The target is a DUF1697 domain-containing protein from Flavobacteriaceae.

Target sequence: MQAHIAFLRGINVAGKKKFPKAEQVATLNKLGFKKPKVYLHTGNWIFDTSEKDVASKISEAITKKYGWDVPVLVKTASEIETIVQNCPFSEEKKIKSYFTLLHQPPQQELIKAIDPKAYPNEEFHITPYCVYFYSETGYGRTKCNNNFFETKLKVSATTRNYKTMMKVLELTT

Starting minibinder sequence: MKGIEYFLEPVTEASPNAERAAFILYSEEEIPKEQAEAVAAELLRKAYPDHKASVFMLDKNEWRILLTRK

Modelled complex:
Amino acid sequence: MQAHIAFLRGINVAGKKKFPKAEQVATLNKLGFKKPKVYLHTGNWIFDTSEKDVASKISEAITKKYGWDVPVLVKTASEIETIVQNCPFSEEKKIKSYFTLLHQPPQQELIKAIDPKAYPNEEFHITPYCVYFYSETGYGRTKCNNNFFETKLKVSATTRNYKTMMKVLELTT
Amino acid sequence: MKGIEYFLEPVTEASPNAERAAFILYSEEEIPKEQAEAVAAELLRKAYPDHKASVFMLDKNEWRILLTRK
């Protein structure tokens, strides 16, 4: 039995896939996981399980009830902790940074094709599981957002800020 | 650990046998990473000898110490 975190991609965006927190809680509670919790309305689900293939279980439940195709990334608490710990930025930048979690490891050629020097106001480091991102001007003005990396790397991705990453880890305790 | 007064509180009720635990490390002053690491090491030695610890800054004066049983 291990603590898990599921990240839902693209709910409650531009008035589409309206999935209030209470509906998320109700859906999660029906899946039989231990210690189910939902943080915010942006699709951060925390639970204990020993089951395999958890992402498919969640996405299928959402499709069955709502008819939506919602990409779901599931990681153990230990995997998320490692991702955060491996952030290459200084401590001051890390707490202001973003974690673009890659749902599948991208092809290495696609990673190499992205030149960080082409984006001088932004700092990012791409690993198979996460793009670590920092901007001096803030995430809302960046060209290198979640959609950018999905397009360039040809994988689904879900971005969360440092505060959210730390809170979901805290909720696994 | 010399130089600053700090507070160390569990996030949830902490048991030495829990698989995962978290602590809030807080001060009125800035806490350097090295000091947060030293506090975590002392916590392991005094109360959680079967765990490993990681430290994560939330602000210059506030950290989380996350423990996982080995």

All structures and effects on binding described here are computed predictions, not laboratory measurements.

The first mutant puts glutamine in place of Ala21 and arginine in place of Ser54, and by the model it is far less likely to bind than the starting design, which remains the baseline. Ala21, on the binder's second strand, only grazes target Thr173. Ser54, on the third strand, hydrogen-bonds to Glu81 and Gln85 on a target helix. Both replacements are much longer and could crowd these sites, but the mutant cannot be placed reliably on the target, and neither mutation can be singled out.

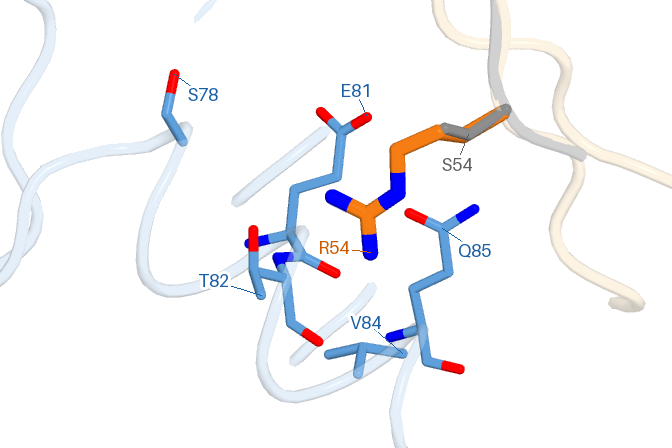
Arginine in place of Ser54, overlaid on the earlier pose near target Glu81, Thr82 and Gln85, with the old side chain gray, the new one orange and target residues blue. In every panel, a dashed line is a polar contact in that particular model; only those that persist from model to model count as bonds in the text.

Next, arginine goes in place of each of the binder's Glu19, Lys33 and Ser54. This mutant underperforms in silico and is set aside. Glu19 is a loop residue with no lasting hold on the target, while Lys33, on the binder's helix, forms a salt bridge with target Glu91. Arginine could in principle keep that bridge, but the predicted complex is too uncertain to tell. Both mutants so far carry Arg54, which makes it a suspect.

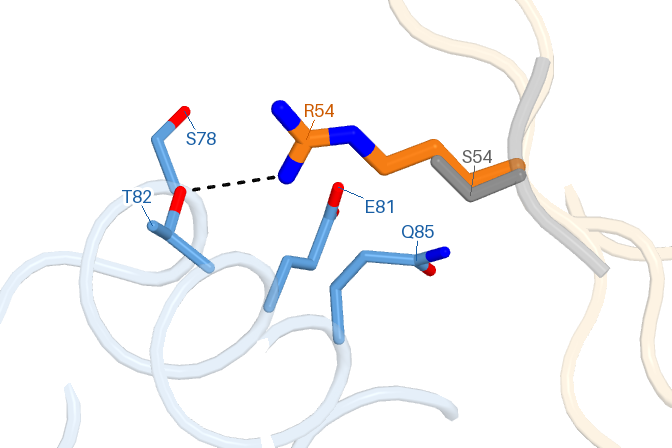
Arginine in place of Ser54, with target Ser78, Glu81, Thr82 and Gln85.

Arginine in place of Ser54 is then tried alone, and the predicted effect is strongly negative. The serine's hydrogen bonds to target Glu81 and Gln85 give way to a complex with no dependable arrangement. A positive side chain beside a glutamate looks attractive on paper, yet in this background charge matching is evidently not enough. This mutation could by itself account for the two previous results.

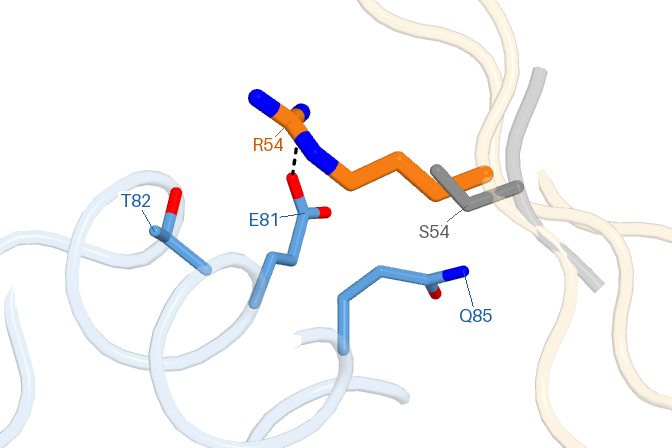
Arginine in place of Ser54, beside target Glu81, Thr82 and Gln85.

With proline in place of Val11, glutamine in place of Ala21 and isoleucine in place of Leu58, the binder is much less likely to bind, by the model. In the baseline, its loop residue Val11 rests against target Glu170, and Leu58 on the third strand lies against target Met166. Proline restricts the backbone, and isoleucine branches closer to the backbone than leucine does, so either might spoil a close fit. With no trustworthy placement of the mutant, the cause stays unresolved among the three mutations.

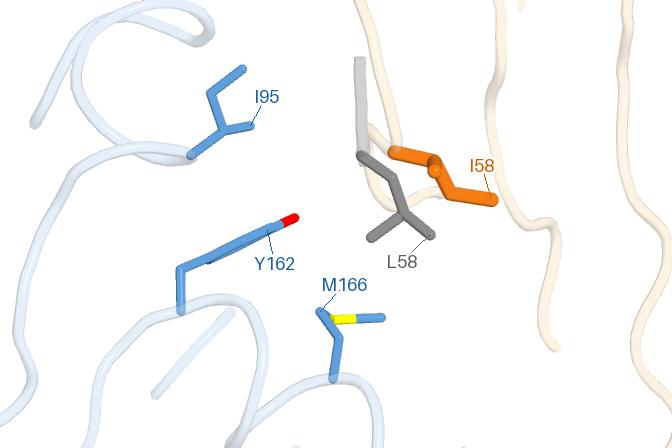
Isoleucine in place of Leu58, overlaid on the earlier pose near target Ile95, Tyr162 and Met166.

Lysine in place of Pro49 leaves predicted binding about the same, and the baseline is kept. Neither residue engages the target from this binder loop, so the added charge and flexibility appear to matter little here.

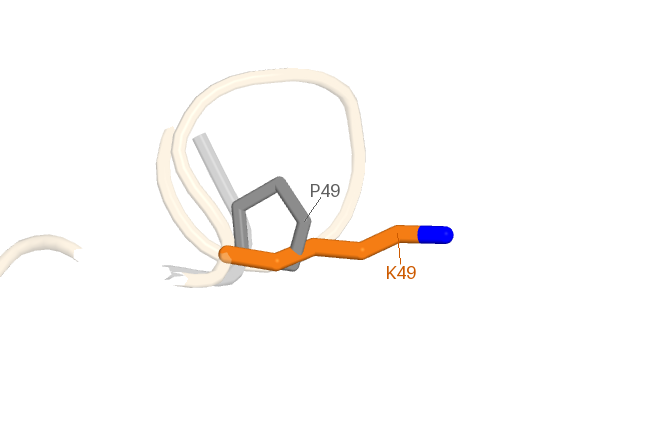
Lysine in place of Pro49, with no target residue near enough to show.

A mutant with isoleucine in place of Arg20 underperforms badly in silico. From the binder's second strand, Arg20 lies against target Ala77, forms a salt bridge with Glu81 and hydrogen-bonds to Thr172. Isoleucine offers a greasy surface but has neither the reach nor the polar end for the rest. The model no longer settles on a bound arrangement, which suggests that this arginine is an anchor.

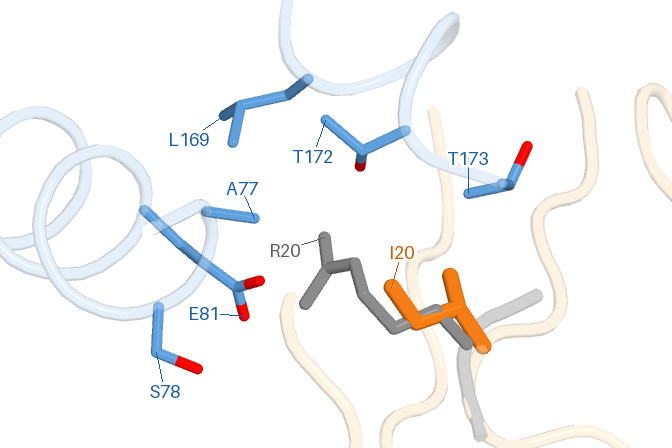
Isoleucine in place of Arg20, overlaid on the earlier pose near target Ala77, Glu81 and Thr172.

Phenylalanine in place of Gln35, together with arginine in place of Ser54, has a large negative predicted effect. Gln35 sits on the binder's helix without a stable target partner, and the mutant's position on the target is again uncertain. Arg54 alone behaves similarly, so the result says only that Phe35 does not compensate for it.

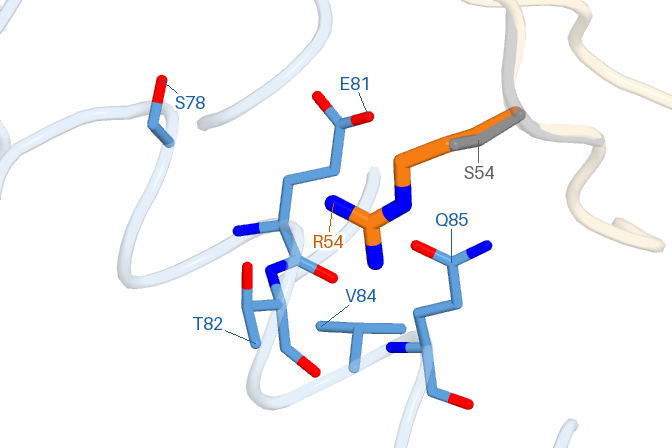
Arginine in place of Ser54, overlaid on the earlier pose near target Ser78, Glu81, Thr82, Val84 and Gln85.

The next mutant combines glutamate in place of Phe7, arginine in place of Ser54 and phenylalanine in place of Leu66. By the model it is far more likely to bind, and all three mutations enter the baseline. Arg54 now lies along the target helix against Glu81, Thr82 and Gln85. It forms a salt bridge with Glu81 and hydrogen-bonds to Thr82, Gln85 and the backbone of Ser78. On the binder's fourth strand, Phe66 keeps the leucine's contacts with target Glu81 and Leu169 and also reaches Glu170. Nearby, the binder's Arg64 moves its packing from target Met166 to Glu170, its salt-bridge partner. Position 7, on the first strand, holds no lasting target contact before or after.

Since Arg54 alone is strongly unfavorable, its value must depend on one or both companions. The broader ring at position 66 may seat the sheet so that the arginine can reach its partners, but an indirect effect of Glu7 is also possible, and the gain belongs to the combination.

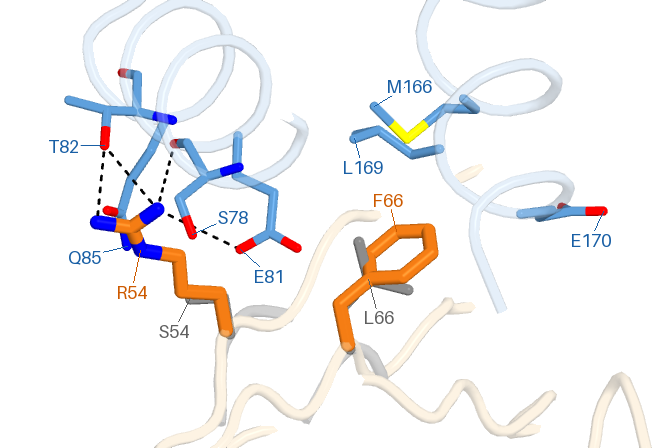
Arginine in place of Ser54 and phenylalanine in place of Leu66, with target residues including Glu81, Thr82, Gln85, Leu169 and Glu170.

Lysine in place of Glu30 and arginine in place of Lys33 together outperform the baseline in silico, and both are carried forward. Position 30, in a binder loop, stays out of steady contact. Arg33 preserves the salt bridge to target Glu91, although it also comes close to the like charge of target Lys94, and the binder's Arg54 loses its hydrogen bond to the Ser78 backbone. These contacts do not explain the gain. A more positive binder may suit this glutamate-rich face, but the two mutations are not tested separately.

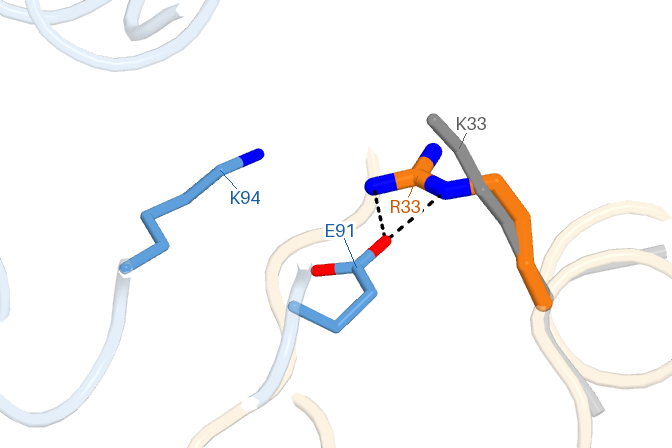
Arginine in place of Lys33, with target Glu91 and Lys94.

Glutamine in place of Ala21, now on its own, has an essentially neutral predicted effect and is not adopted. Like the alanine, it only brushes target Thr173, while the binder's Arg54 picks up some packing against target Thr82. The tolerance hints that Gln21 was not the main liability in the earlier mutants containing it, though their background was different.

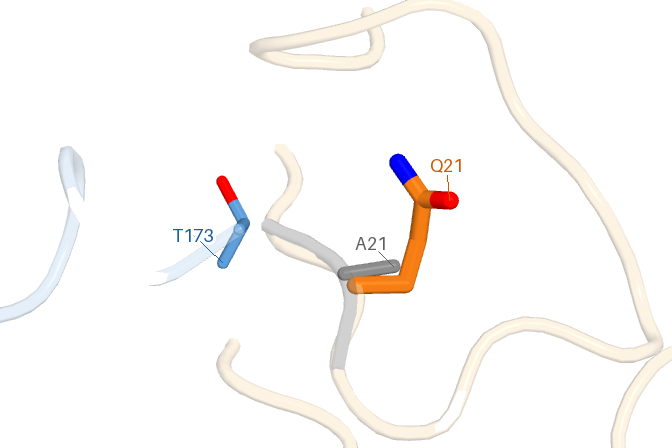
Glutamine in place of Ala21, next to target Thr173.

With asparagine in place of Phe66, the model finds binding far less likely. The binder's ring covers target Leu169 and Glu170, whereas asparagine is small and polar, and the mutant has no well-defined position on the target. Leucine and phenylalanine both support a defined interface here, so the site probably needs hydrophobic bulk.

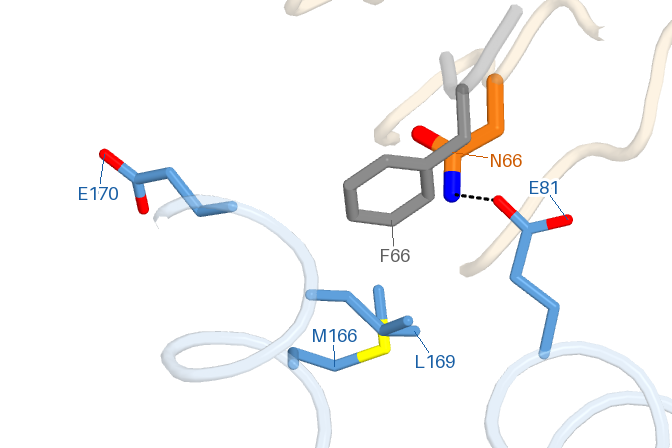
Asparagine in place of Phe66, with target Glu81, Met166, Leu169 and Glu170.

Lysine in place of both Arg54 and Arg64 gives a mutant that underperforms by a wide margin in silico. In the baseline, Arg54 packs and pairs with target Glu81 and hydrogen-bonds to Thr82, while Arg64 packs and pairs with target Glu170. In the mutant the binder shifts: Lys54 has no regular partner, and Lys64 hydrogen-bonds to the backbone of target Asn12, outside the original site. Charge is conserved, so the likely loss is arginine's flat guanidinium group, which can stack and donate hydrogen bonds in several directions. Which position matters more is unknown.

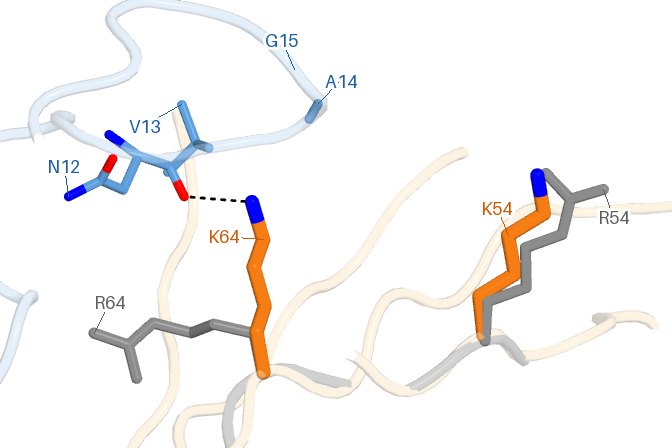
Lysine in place of Arg54 and Arg64, with the old binder overlaid on the new pose and target Asn12, Val13, Ala14 and Gly15 drawn.

For histidine in place of Arg20, the predicted effect is sharply negative, and the bound geometry becomes uncertain. Histidine can form hydrogen bonds, but it is shorter and mostly uncharged, so it is unlikely to link target Glu81 and Thr172 as the arginine does. Taken with the isoleucine result, this suggests that position 20 needs both length and positive charge.

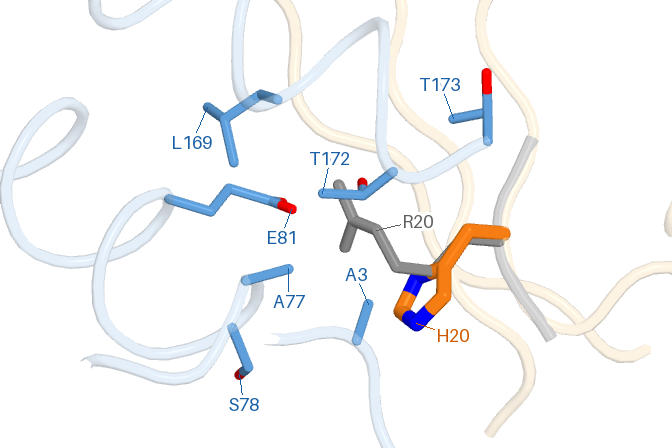
Histidine in place of Arg20, with target residues including Ala77, Glu81 and Thr172.

Three mutations on the binder's third strand follow: glutamine in place of Arg54, histidine in place of Phe56 and phenylalanine in place of Met57. The mutant is much less likely to bind, by the model. In the baseline, Phe56 nestles among target Glu81, Val84, Gln85 and Met166. Met57 lies against target Glu91 and Ile95, and its backbone hydrogen-bonds to Tyr162. Glutamine gives up the salt bridge to Glu81, histidine brings polarity to a partly greasy patch, and phenylalanine is stiffer and wider than methionine. Any of these could contribute, and the model offers no reliable complex to distinguish them.

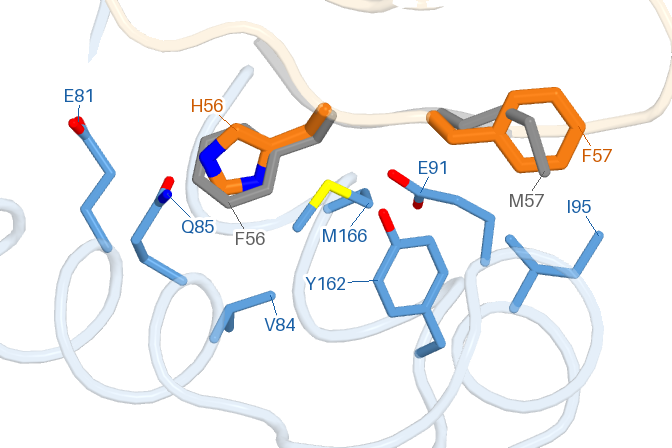
Histidine in place of Phe56 and phenylalanine in place of Met57, overlaid on the earlier pose near target Val84, Ile95, Tyr162 and Met166.

Proline in place of Val11, tested singly, underperforms heavily in silico. By now the valine only skims target Glu170 and Thr173, and proline loses even that. Such light contacts hardly explain so large a drop, so proline may be distorting the binder's loop. It could also have contributed to the result of the earlier triple mutant that carried it.

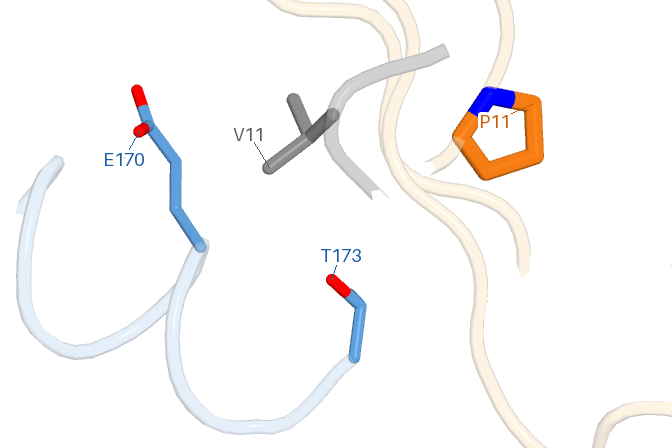
Proline in place of Val11, with target Glu170 and Thr173.

Lysine in place of Val55 has a strongly negative predicted effect. The valine makes only glancing contact with target Gln85, and the lysine makes none that persists, which leaves the size of the loss unexplained. Strand side chains alternate in direction, so position 55 probably faces the binder's own core, between the target-facing Arg54 and Phe56. A charge there could unsettle the strand that presents them.

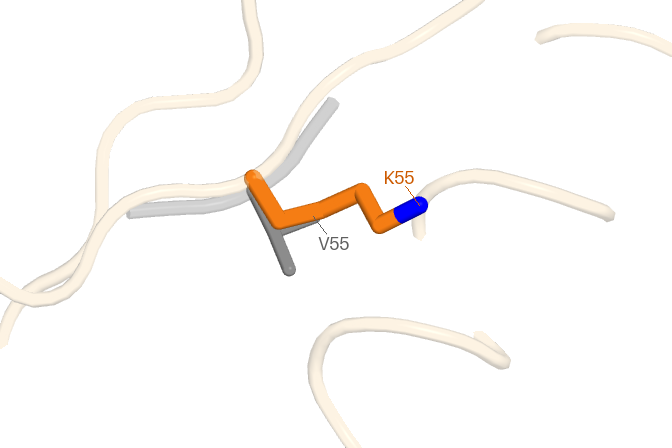
Lysine in place of Val55, with no target residue within drawing range.

Arginine in place of Tyr26 makes the binder more likely to bind, by the model, and joins the baseline. Neither side chain maintains a target contact from this spot on the second strand, so the interface gives no direct explanation. Longer-range attraction to the target's glutamates is possible, although the neutral result for Lys49 shows that added positive charge does not help everywhere.

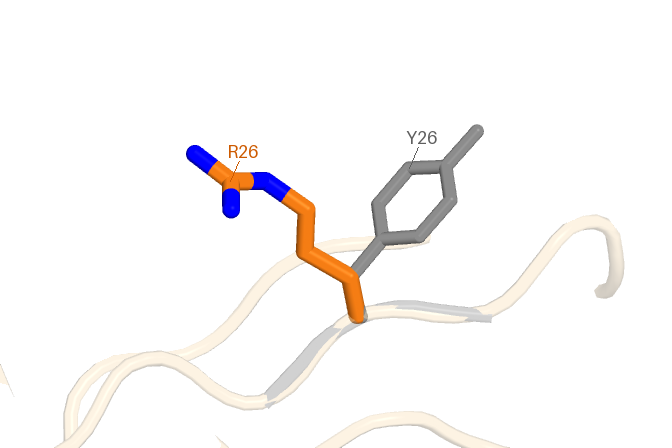
Arginine in place of Tyr26, with no target residue close enough to appear.

This mutant is the best design of the run. It differs from the start by Glu7, Arg26, Lys30, Arg33, Arg54 and Phe66, far outperforms it in silico, and has a confidently predicted interface.

Final sequence: MKGIEYELEPVTEASPNAERAAFILRSEEKIPREQAEAVAAELLRKAYPDHKARVFMLDKNEWRIFLTRK

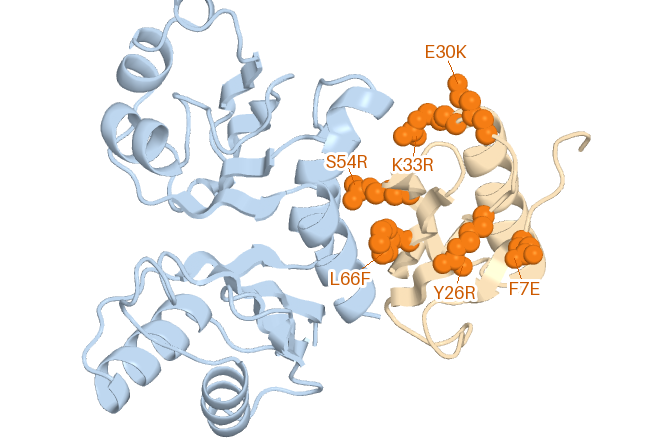
The final complex, with the target pale blue, the binder pale orange and the side chains that differ from the start as orange spheres.

Against this target, the predictions favor a binder sheet that covers hydrophobic patches on the target's helices and meets the surrounding glutamates with positive side chains. On the hydrophobic side, the binder's Phe56 covers target Val84 and Met166, Leu58 also meets Met166, and Met57 reaches Ile95 while its backbone bonds to Tyr162. Position 66 favors a large nonpolar residue over target Leu169, and the binder's small Ala22 fits against Thr173. Among the charges, the binder's Arg20 links target Glu81 and Thr172, Arg64 pairs with Glu170, and lysine or arginine at position 33 pairs with Glu91. Arg54 engages target Glu81, Thr82 and Gln85, but is favored only in designs that also carry Glu7 and Phe66.

The predictions argue against shorter, neutral residues at binder position 20, a small polar residue at 66, and lysines replacing the arginines at 54 and 64 together. They also disfavor proline at 11 and lysine at 55, where the original side chains contribute little direct contact but may help hold the binder in shape.